Biochemist: An aspartate on a helix, with other acidic residues nearby, marks this site on an alpha/beta hydrolase fold protein from Rhodomicrobium. The binder is a nanobody, numbered sequentially rather than by an antibody scheme.

Target: MTLELVRLPPAAPEKPVKLLFIHGICTGAWVWRQSFLPYFASLGYDVSALSLRGHGESEGRERVRSFGLRDFANDVEWAVKEIGGPVVIVGHSLGGGVVQNYVKRGGRAAGVVLMCAAPPHGLMRSSAELFIRNPTLFRELQRVLERGIRNANLDIIEDGLFAEPPSPQLRRLFFERMDDIAESASRQLYGFTPFAPLPWGMPKLMVIGCEKDEFVPPADVRLTAIYYGARSIIVKGGGHAIMMDSNWKDAAEPIAGWLAQEFRGASGSAA

Starting nanobody: DVQLQASGGGSVQAGGSLRLSCVASQNILRFKWVGWYRQVPGSQRERVALILDDKKTYAGSVEGRFTISRDNAKNSIYLQMNNLKPEDSAVYYCRAKLSISYWGQGTQVTVSS

Computed backbone of the complex, before any changes:
Amino acid sequence: MTLELVRLPPAAPEKPVKLLFIHGICTGAWVWRQSFLPYFASLGYDVSALSLRGHGESEGRERVRSFGLRDFANDVEWAVKEIGGPVVIVGHSLGGGVVQNYVKRGGRAAGVVLMCAAPPHGLMRSSAELFIRNPTLFRELQRVLERGIRNANLDIIEDGLFAEPPSPQLRRLFFERMDDIAESASRQLYGFTPFAPLPWGMPKLMVIGCEKDEFVPPADVRLTAIYYGARSIIVKGGGHAIMMDSNWKDAAEPIAGWLAQEFRGASGSAA
Amino acid sequence: DVQLQASGGGSVQAGGSLRLSCVASQNILRFKWVGWYRQVPGSQRERVALILDDKKTYAGSVEGRFTISRDNAKNSIYLQMNNLKPEDSAVYYCRAKLSISYWGQGTQVTVSS
């Protein structure tokens, strides 16, 4: 299966680790291109963004609803091997669930950043809370799950994804490039069957979430941090699609600080 | 259910002014943000102005000429449009977010040369 891997070389003296970005539900590597990829490259990181099978320019679009976490974990493993050297993996939303499953299955990484990520306890708690707090958004997400994104009310989906309404250019980019839902993987992330490693199974880990995230609220981000015994940060004013939001640096800068502290100057070991 | 009633549109000569009003069916202090959009036929809706957490932002094409405001006592959102240009001609919509966002029905602004 041919997968899209978007790479940018470092634009400053090279850092001791490389970065791999894993997108969330219905998206692709393109979510990282306008903000995160150029930003981290400017700091000296060799950066890559993977489109999971069925997403972006990767093969498998016609089967995207049937792929599970194991399939996506294999895509991450492939990307890590293609990149070579020590890799820190940044997983957003569903991609954070995929990265956790990759590690559970014995995948190696120099470090992990879970950004607005599916929590290790699964999405059942956040889904129940969403139903109570925002039943209109909840029902629209059920419509996407059942009938696909083409039948969704995009204004409602937009309201859930962004803390402030996006520019027309961003809105067009985001919704024209969206793929169909990875239904099987999304159902696995509810957590009825464990998908995440044991608490001590993660490498160096940062957990970051967003104050105004409708899908993965701060409570679930904090519970993730407690489960792994890890540092957590909540981006004030940030929404679920923070990497594409106007305040994306409020997420990127803490990640950069964590990387600088955890991976100082040492030559890379194993990924 | 939230209803937004937009008004104040009309015809004006270039250089003129108009004030658009949008009355909400609920207390506007409960909205996470409020804003104004416009649409020229055949184009997508363009955000003109937004209030989020007391911060006002504007499209570059209207900055310095338009001012968004709200009056909490009247449950109203306003767009003061000064020094109007023919390219400002559009249907103007208010939009506000509670749990989801809601649209007003729009009001036509026409600026003649």
């Amino acid at each position: 299966m041919t997968l899209e891997l978007v790479r940018l070389p470092p634009a400053a003296p090279e850092k001791p680790v490389k970065l791999l970005f894993i997108h969330g539900i219905c998206t692709g590597a393109w979510v990282w291109r306008q903000s995160f990829l150029p930003y981290f490259a400017s700091l000296g990181y060799d950066v890559s963004a993977l489109s999971l099978r069925g997403h972006g320019e990767s093969e498998g679009r016609e089967r995207v609803r049937s792929f599970g976490l194991r399939d996506f974990a294999n895509d991450v493993e492939w990307a890590v091997k293609e990149i070579g050297g020590p890799v820190v993996i940044v997983g957003h939303s569903l991609g954070g669930g995929v990265v956790q499953n990759y590690v559970k299955r014995g995948g190696r990484a120099a470090g992990v950043v879970l950004m607005c990520a599916a929590p290790p306890h699964g999405l059942m708690r956040s889904s129940a809370e969403l139903f109570i707090r925002n039943p209109t958004l909840f029902r629209e997400l059920q419509r996407v799950l059942e009938r696909g994104i083409r039948n969704a009310n995009l204004d409602i989906i937009e309201d859930g994804l962004f803390a402030e309404p996006p520019s027309p250019q961003l809105r067009r980019l985001f919704f024209e490039r969206m793929d169909d839902i990875a239904e099987s993987a999304s159902r696995q992330l509810y957590g009825f069957t464990p998908f995440a490693p044991l608490p001590w199974g993660m490498p160096k880990l940062m957990v970051i979430g967003c104050e105004k995230d409708e899908f993965v609220p701060p409570a679930d981000v904090r519970l993730t941090a407690i489960y792994y015994g890890a540092r957590s940060i909540i981006v004030k004013g940030g929404g679920h699609a923070i990497m594409m939001d106007s305040n994306w640096k409020d997420a990127a800068e803490p990640i950069a600080g964590w990387l600088a502290q955890e991976f100082r100057g040492a030559s890379g070991s194993a990924a | 259910d939230v209803q937004l009633q937009a008004s104040g549109g009309g015809s004006v000569q270039a250089g003129g002014s108009l004030r658009l009003s949008c009355v909400a069916s609920q207390n506007i202090l409960r909205f996470k943000w409020v804003g104004w959009y416009r649409q020229v036929p055949g184009s997508q809706r363009e955000r003109v102005a937004l209030i989020l957490d007391d911060k006002k932002t504007y499209a570059g094409s209207v900055e310095g000429r338009f001012t968004i405001s709200r009056d909490n006592a009247k449950n109203s959102i306003y767009l003061q449009m000064n020094n109007l240009k023919p390219e400002d001609s559009a249907v103007y919509y208010c939009r506000a977010k509670l749990s989801i966002s809601y649209w007003g029905q729009g009001t036509q602004v026409t600026v003649s040369s």

Structural biologist: That aspartate is the target's Asp159, which meets the nanobody's CDR3. Every structure and binding change here is a computational prediction, not an observation.

Biochemist: Is the nanobody mutant with p.Leu52Ala in CDR2 and p.Lys97Arg in CDR3 a stronger or weaker candidate?

Structural biologist: Much stronger, as predicted, so it becomes the parent sequence. Ala52 still rests against the target's Glu164. Arg97 keeps lysine's contacts with Asp159, including the backbone hydrogen bond, and adds a salt bridge to the target's Glu214. Its broader charged tip may help, though the swaps aren't separated. One possible cost is that the binder's Asp53 now lies near the like-charged Glu164.

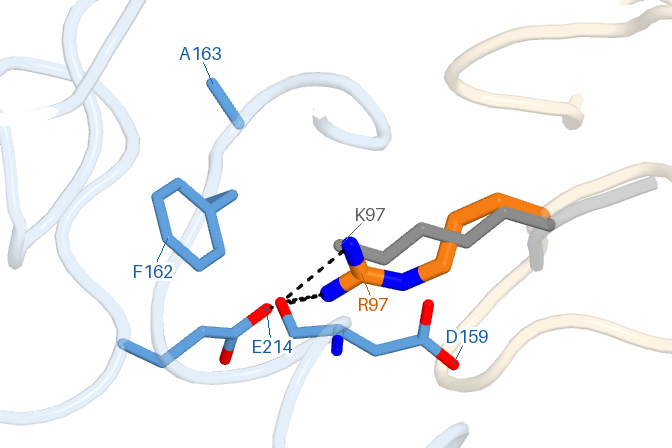
The p.Lys97Arg swap near Asp159 and Glu214, with the old side chain gray, the new one orange and target residues blue. In every panel, a dashed line is a polar contact in that particular model; the text counts only contacts that most of the models share.

Biochemist: Where does p.Lys56Leu, in CDR2, stand against the parent sequence?

Structural biologist: About level in predicted binding, and it isn't kept. Neither residue holds onto the target. The binder's neighboring Lys55 gains a salt bridge to Glu164, without evident benefit.

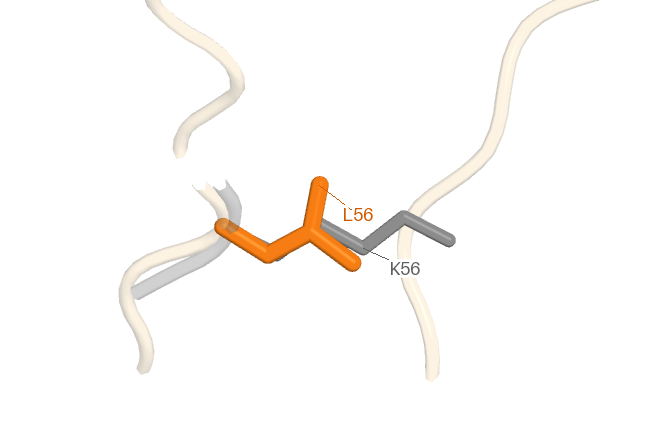
The p.Lys56Leu swap, with no target residue near enough to draw.

Biochemist: Does p.Leu50Arg in CDR2, with p.Arg97Tyr, give better affinity?

Structural biologist: No, far poorer predicted affinity, with no reliable placement on the target. In the parent sequence, Leu50 lies against the target's Glu164 and Pro165, and Arg97 pairs with Glu214. Losing either the nonpolar fit or the charge could be responsible.

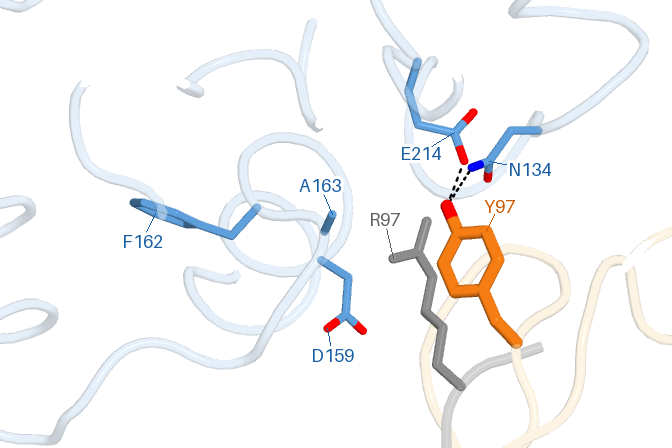
The p.Arg97Tyr swap, with target residues including Asp159 and Glu214.

Biochemist: Does p.Ser99Gln, in CDR3, reduce binding?

Structural biologist: No, predicted binding holds, and the parent sequence stays. Position 99 hydrogen-bonds to the target's Asn134 through its own backbone, which glutamine does as serine did.

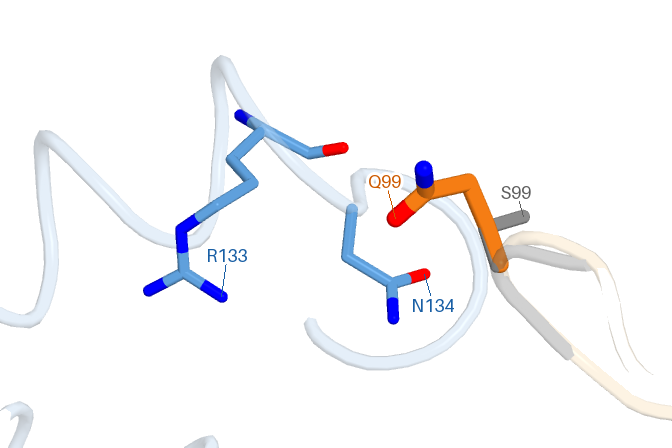
The p.Ser99Gln swap beside the target's Arg133 and Asn134.

Biochemist: Would p.Arg97Ser with p.Ser101Leu, both in CDR3, improve our candidate?

Structural biologist: No, a large predicted setback. Ser97 only grazes Asp159 and loses the Glu214 bridge. Leu101 gives up serine's hydrogen bonds to Asp159 and leans on the target's Thr136 and Ile156 instead. The nanobody shifts, and its Arg95 loses salt bridges to the target's Glu158 and Asp159. New backbone hydrogen bonds involving the binder's Lys32 apparently don't compensate.

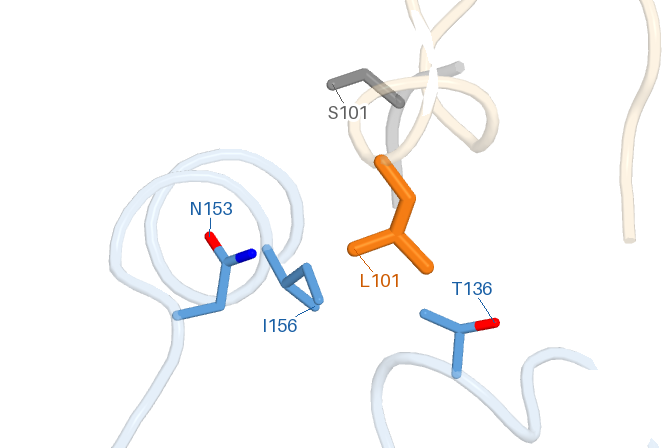
The p.Ser101Leu swap near Thr136, Asn153 and Ile156, with the old binder overlaid on the new pose.

Biochemist: Is p.Lys32Arg in CDR1, with p.Asp53Gly in CDR2, stronger or weaker?

Structural biologist: Stronger, the prediction says, and both swaps enter the parent sequence. Arg32 keeps lysine's salt bridge to Glu214. Gly53 gives up a bridge to the target's Lys212 but removes the acid beside Glu164, possibly easing repulsion. The binder's Trp33 gains contact with Glu164, while its Ile100 loses Ile156. This pair alone can't apportion the credit.

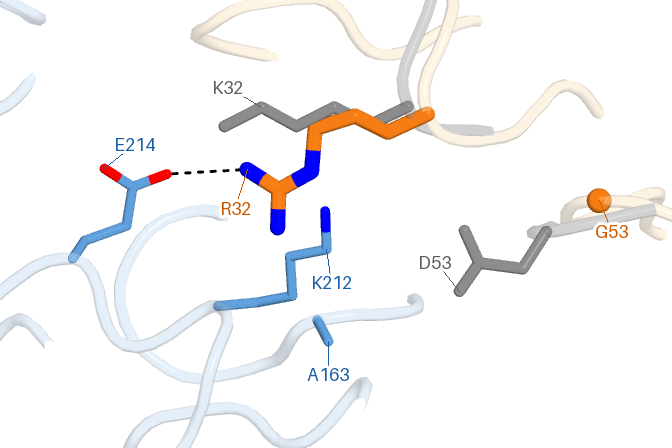
The p.Lys32Arg and p.Asp53Gly swaps, with the target's Ala163, Lys212 and Glu214.

Biochemist: Where does p.Val34Met, in CDR1, stand?

Structural biologist: Ahead in predicted binding, so it is carried forward. Neither side chain steadily touches the target, and the binder's Ala52 loses contact with Glu164. The contacts don't explain this gain.

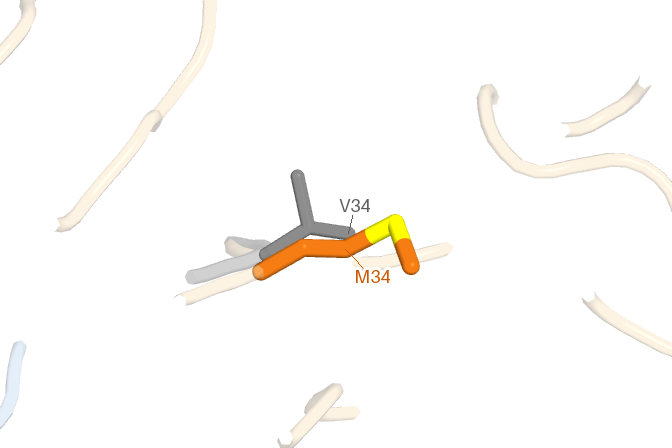
The p.Val34Met swap, with no target residue within drawing range.

Biochemist: Does p.Arg95Leu with p.Ser101Gly, both in CDR3, give better affinity?

Structural biologist: No, far poorer computed affinity, and the binding position becomes uncertain. Leucine can't replace arginine's salt bridges to Glu158 and Asp159, and glycine lacks the hydroxyl that serine offers Asp159. Either loss could matter.

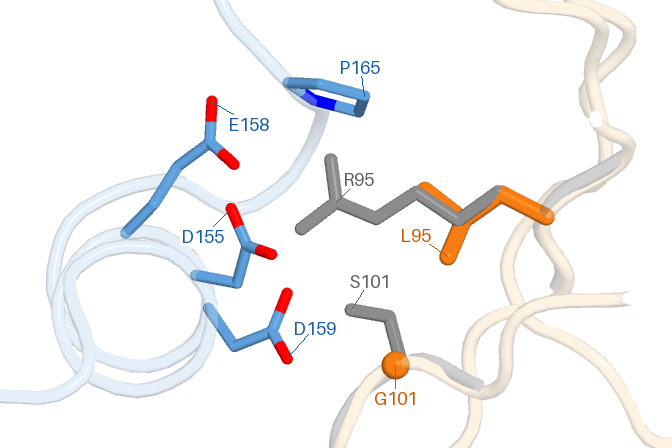
The p.Arg95Leu and p.Ser101Gly swaps overlaid on the earlier pose, near Asp155, Glu158, Asp159 and Pro165.

Biochemist: Does p.Ser99Tyr reduce binding?

Structural biologist: Yes, predicted binding falls sharply. The backbone bond to Asn134 survives, while the binder's framework Glu46 loses contact with the target's Pro168. Since glutamine is tolerated, a rigid ring may be awkward here, but the contacts don't account for so large a drop.

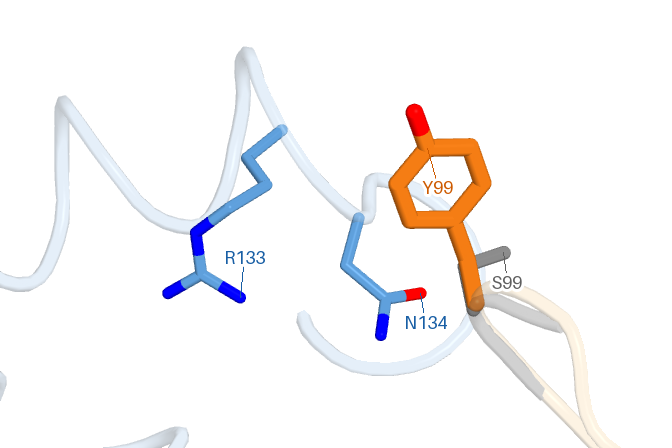
The p.Ser99Tyr swap beside the target's Arg133 and Asn134.

Biochemist: Would p.Arg32Lys with p.Gly53Asp be an improvement?

Structural biologist: No, a predicted setback. These restore the starting residues, now alongside Met34. Lys32 still bridges to Glu214, and Asp53, like glycine, finds no lasting partner, so its old Lys212 bridge doesn't return. The result agrees with the earlier gain from the opposite swaps.

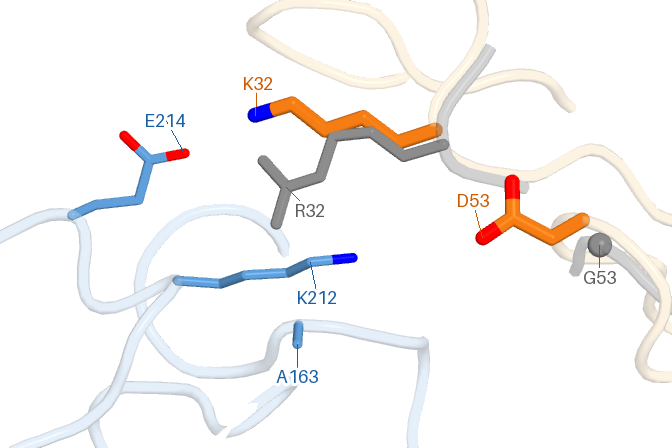
The p.Arg32Lys and p.Gly53Asp swaps, with the target's Ala163, Lys212 and Glu214.

Biochemist: Is p.Arg95Gly alone stronger or weaker?

Structural biologist: Much weaker in the prediction, with no dependable docking. Glycine removes the side chain that pairs with Glu158 and Asp159. With nothing else changed, this suggests Arg95 anchors the interface.

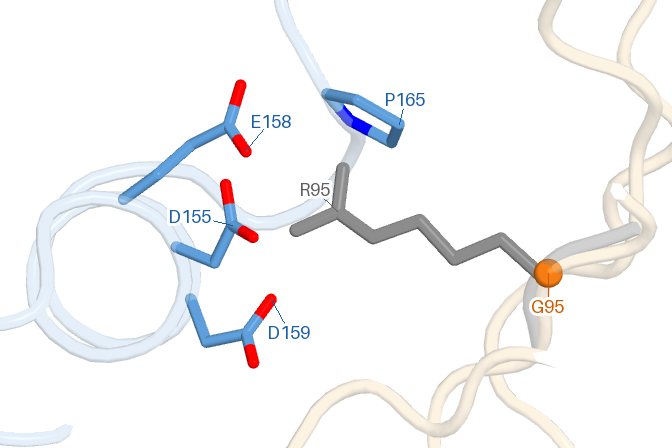
The p.Arg95Gly swap overlaid on the earlier pose, near Asp155, Glu158, Asp159 and Pro165.

Biochemist: Where does p.Ile100Ser with p.Ser101Arg, in CDR3, stand?

Structural biologist: Far behind in predicted binding, without a trustworthy pose. In the parent sequence, Ile100 sits against Thr136 and Ser101 hydrogen-bonds to Asp159. Serine offers less nonpolar surface at 100, and arginine may be too large at 101 despite its suitable charge. The effects can't be separated.

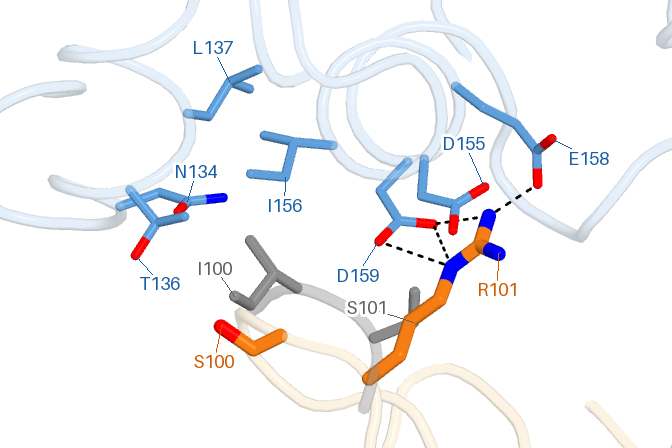
The p.Ile100Ser and p.Ser101Arg swaps, with target residues including Thr136, Ile156 and Asp159.

Biochemist: Does p.Arg32Lys by itself give better affinity?

Structural biologist: No, poorer predicted affinity. Both residues bridge to Glu214, so charge alone doesn't explain it. Arginine's flat guanidinium group may fit the carboxylate better. This mutant shows that Arg32 contributes in its own right, while Gly53's share remains unresolved.

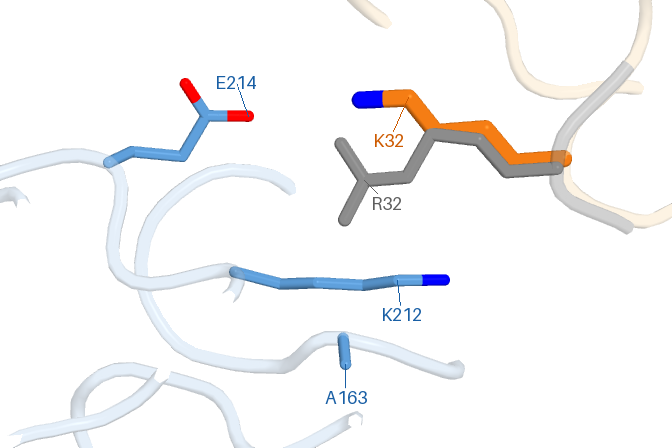
The p.Arg32Lys swap near the target's Ala163, Lys212 and Glu214.

Biochemist: Does p.Arg95Met reduce binding?

Structural biologist: Yes, greatly, as modelled, and no convincing complex emerges. Methionine is long and flexible but can't form salt bridges with Glu158 and Asp159. Taken with the glycine mutant, this suggests the position needs charge and not just bulk.

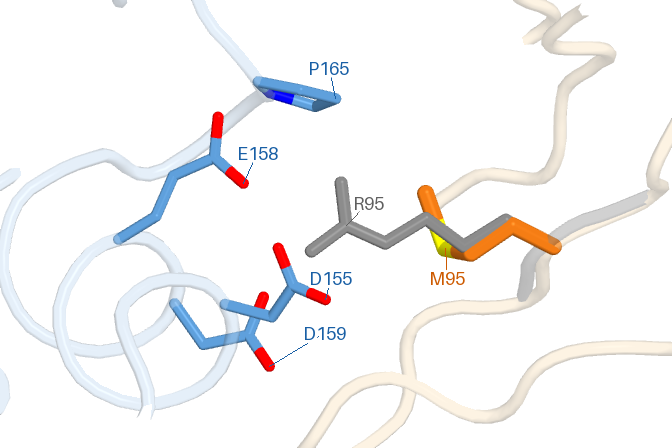
The p.Arg95Met swap overlaid on the earlier pose, near Asp155, Glu158, Asp159 and Pro165.

Biochemist: Which design comes out best overall?

Structural biologist: The one carrying p.Lys32Arg, p.Val34Met, p.Leu52Ala, p.Asp53Gly and p.Lys97Arg. It is predicted to bind far better than the start, with a confidently modelled interface.

Final nanobody: DVQLQASGGGSVQAGGSLRLSCVASQNILRFRWMGWYRQVPGSQRERVALIAGDKKTYAGSVEGRFTISRDNAKNSIYLQMNNLKPEDSAVYYCRARLSISYWGQGTQVTVSS

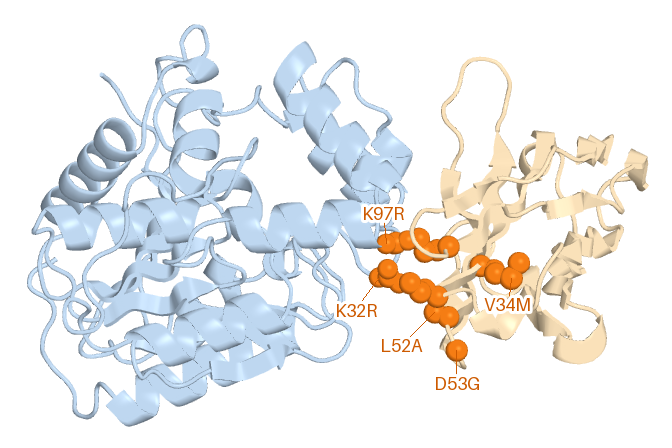
The final complex, with the target pale blue, the binder pale orange and side chains that differ from the start as orange spheres.

Biochemist: What does this target want from a binder?

Structural biologist: The predictions favor arginines facing its acids: the binder's Arg95 at Glu158 and Asp159, Arg97 at Asp159 and Glu214, and Arg32 at Glu214. They also favor keeping the small, polar Ser101 at Asp159 and the nonpolar Leu50 and Ile100 against Pro165 and Thr136, although those three change only in paired swaps. The binder's Trp33 against Glu164 and Pro165, and Trp103 at Asp155, also contribute contacts but are never varied. Met34 is favored for unclear reasons, and the small residues at 52 and 53 arrive only alongside other swaps.

Position 56 tolerates leucine, and 99 tolerates glutamine. The predictions argue against uncharged residues at 95, lysine at 32 and tyrosine at 99, and, less certainly, against losing the charge at 97 or adding bulk at 101.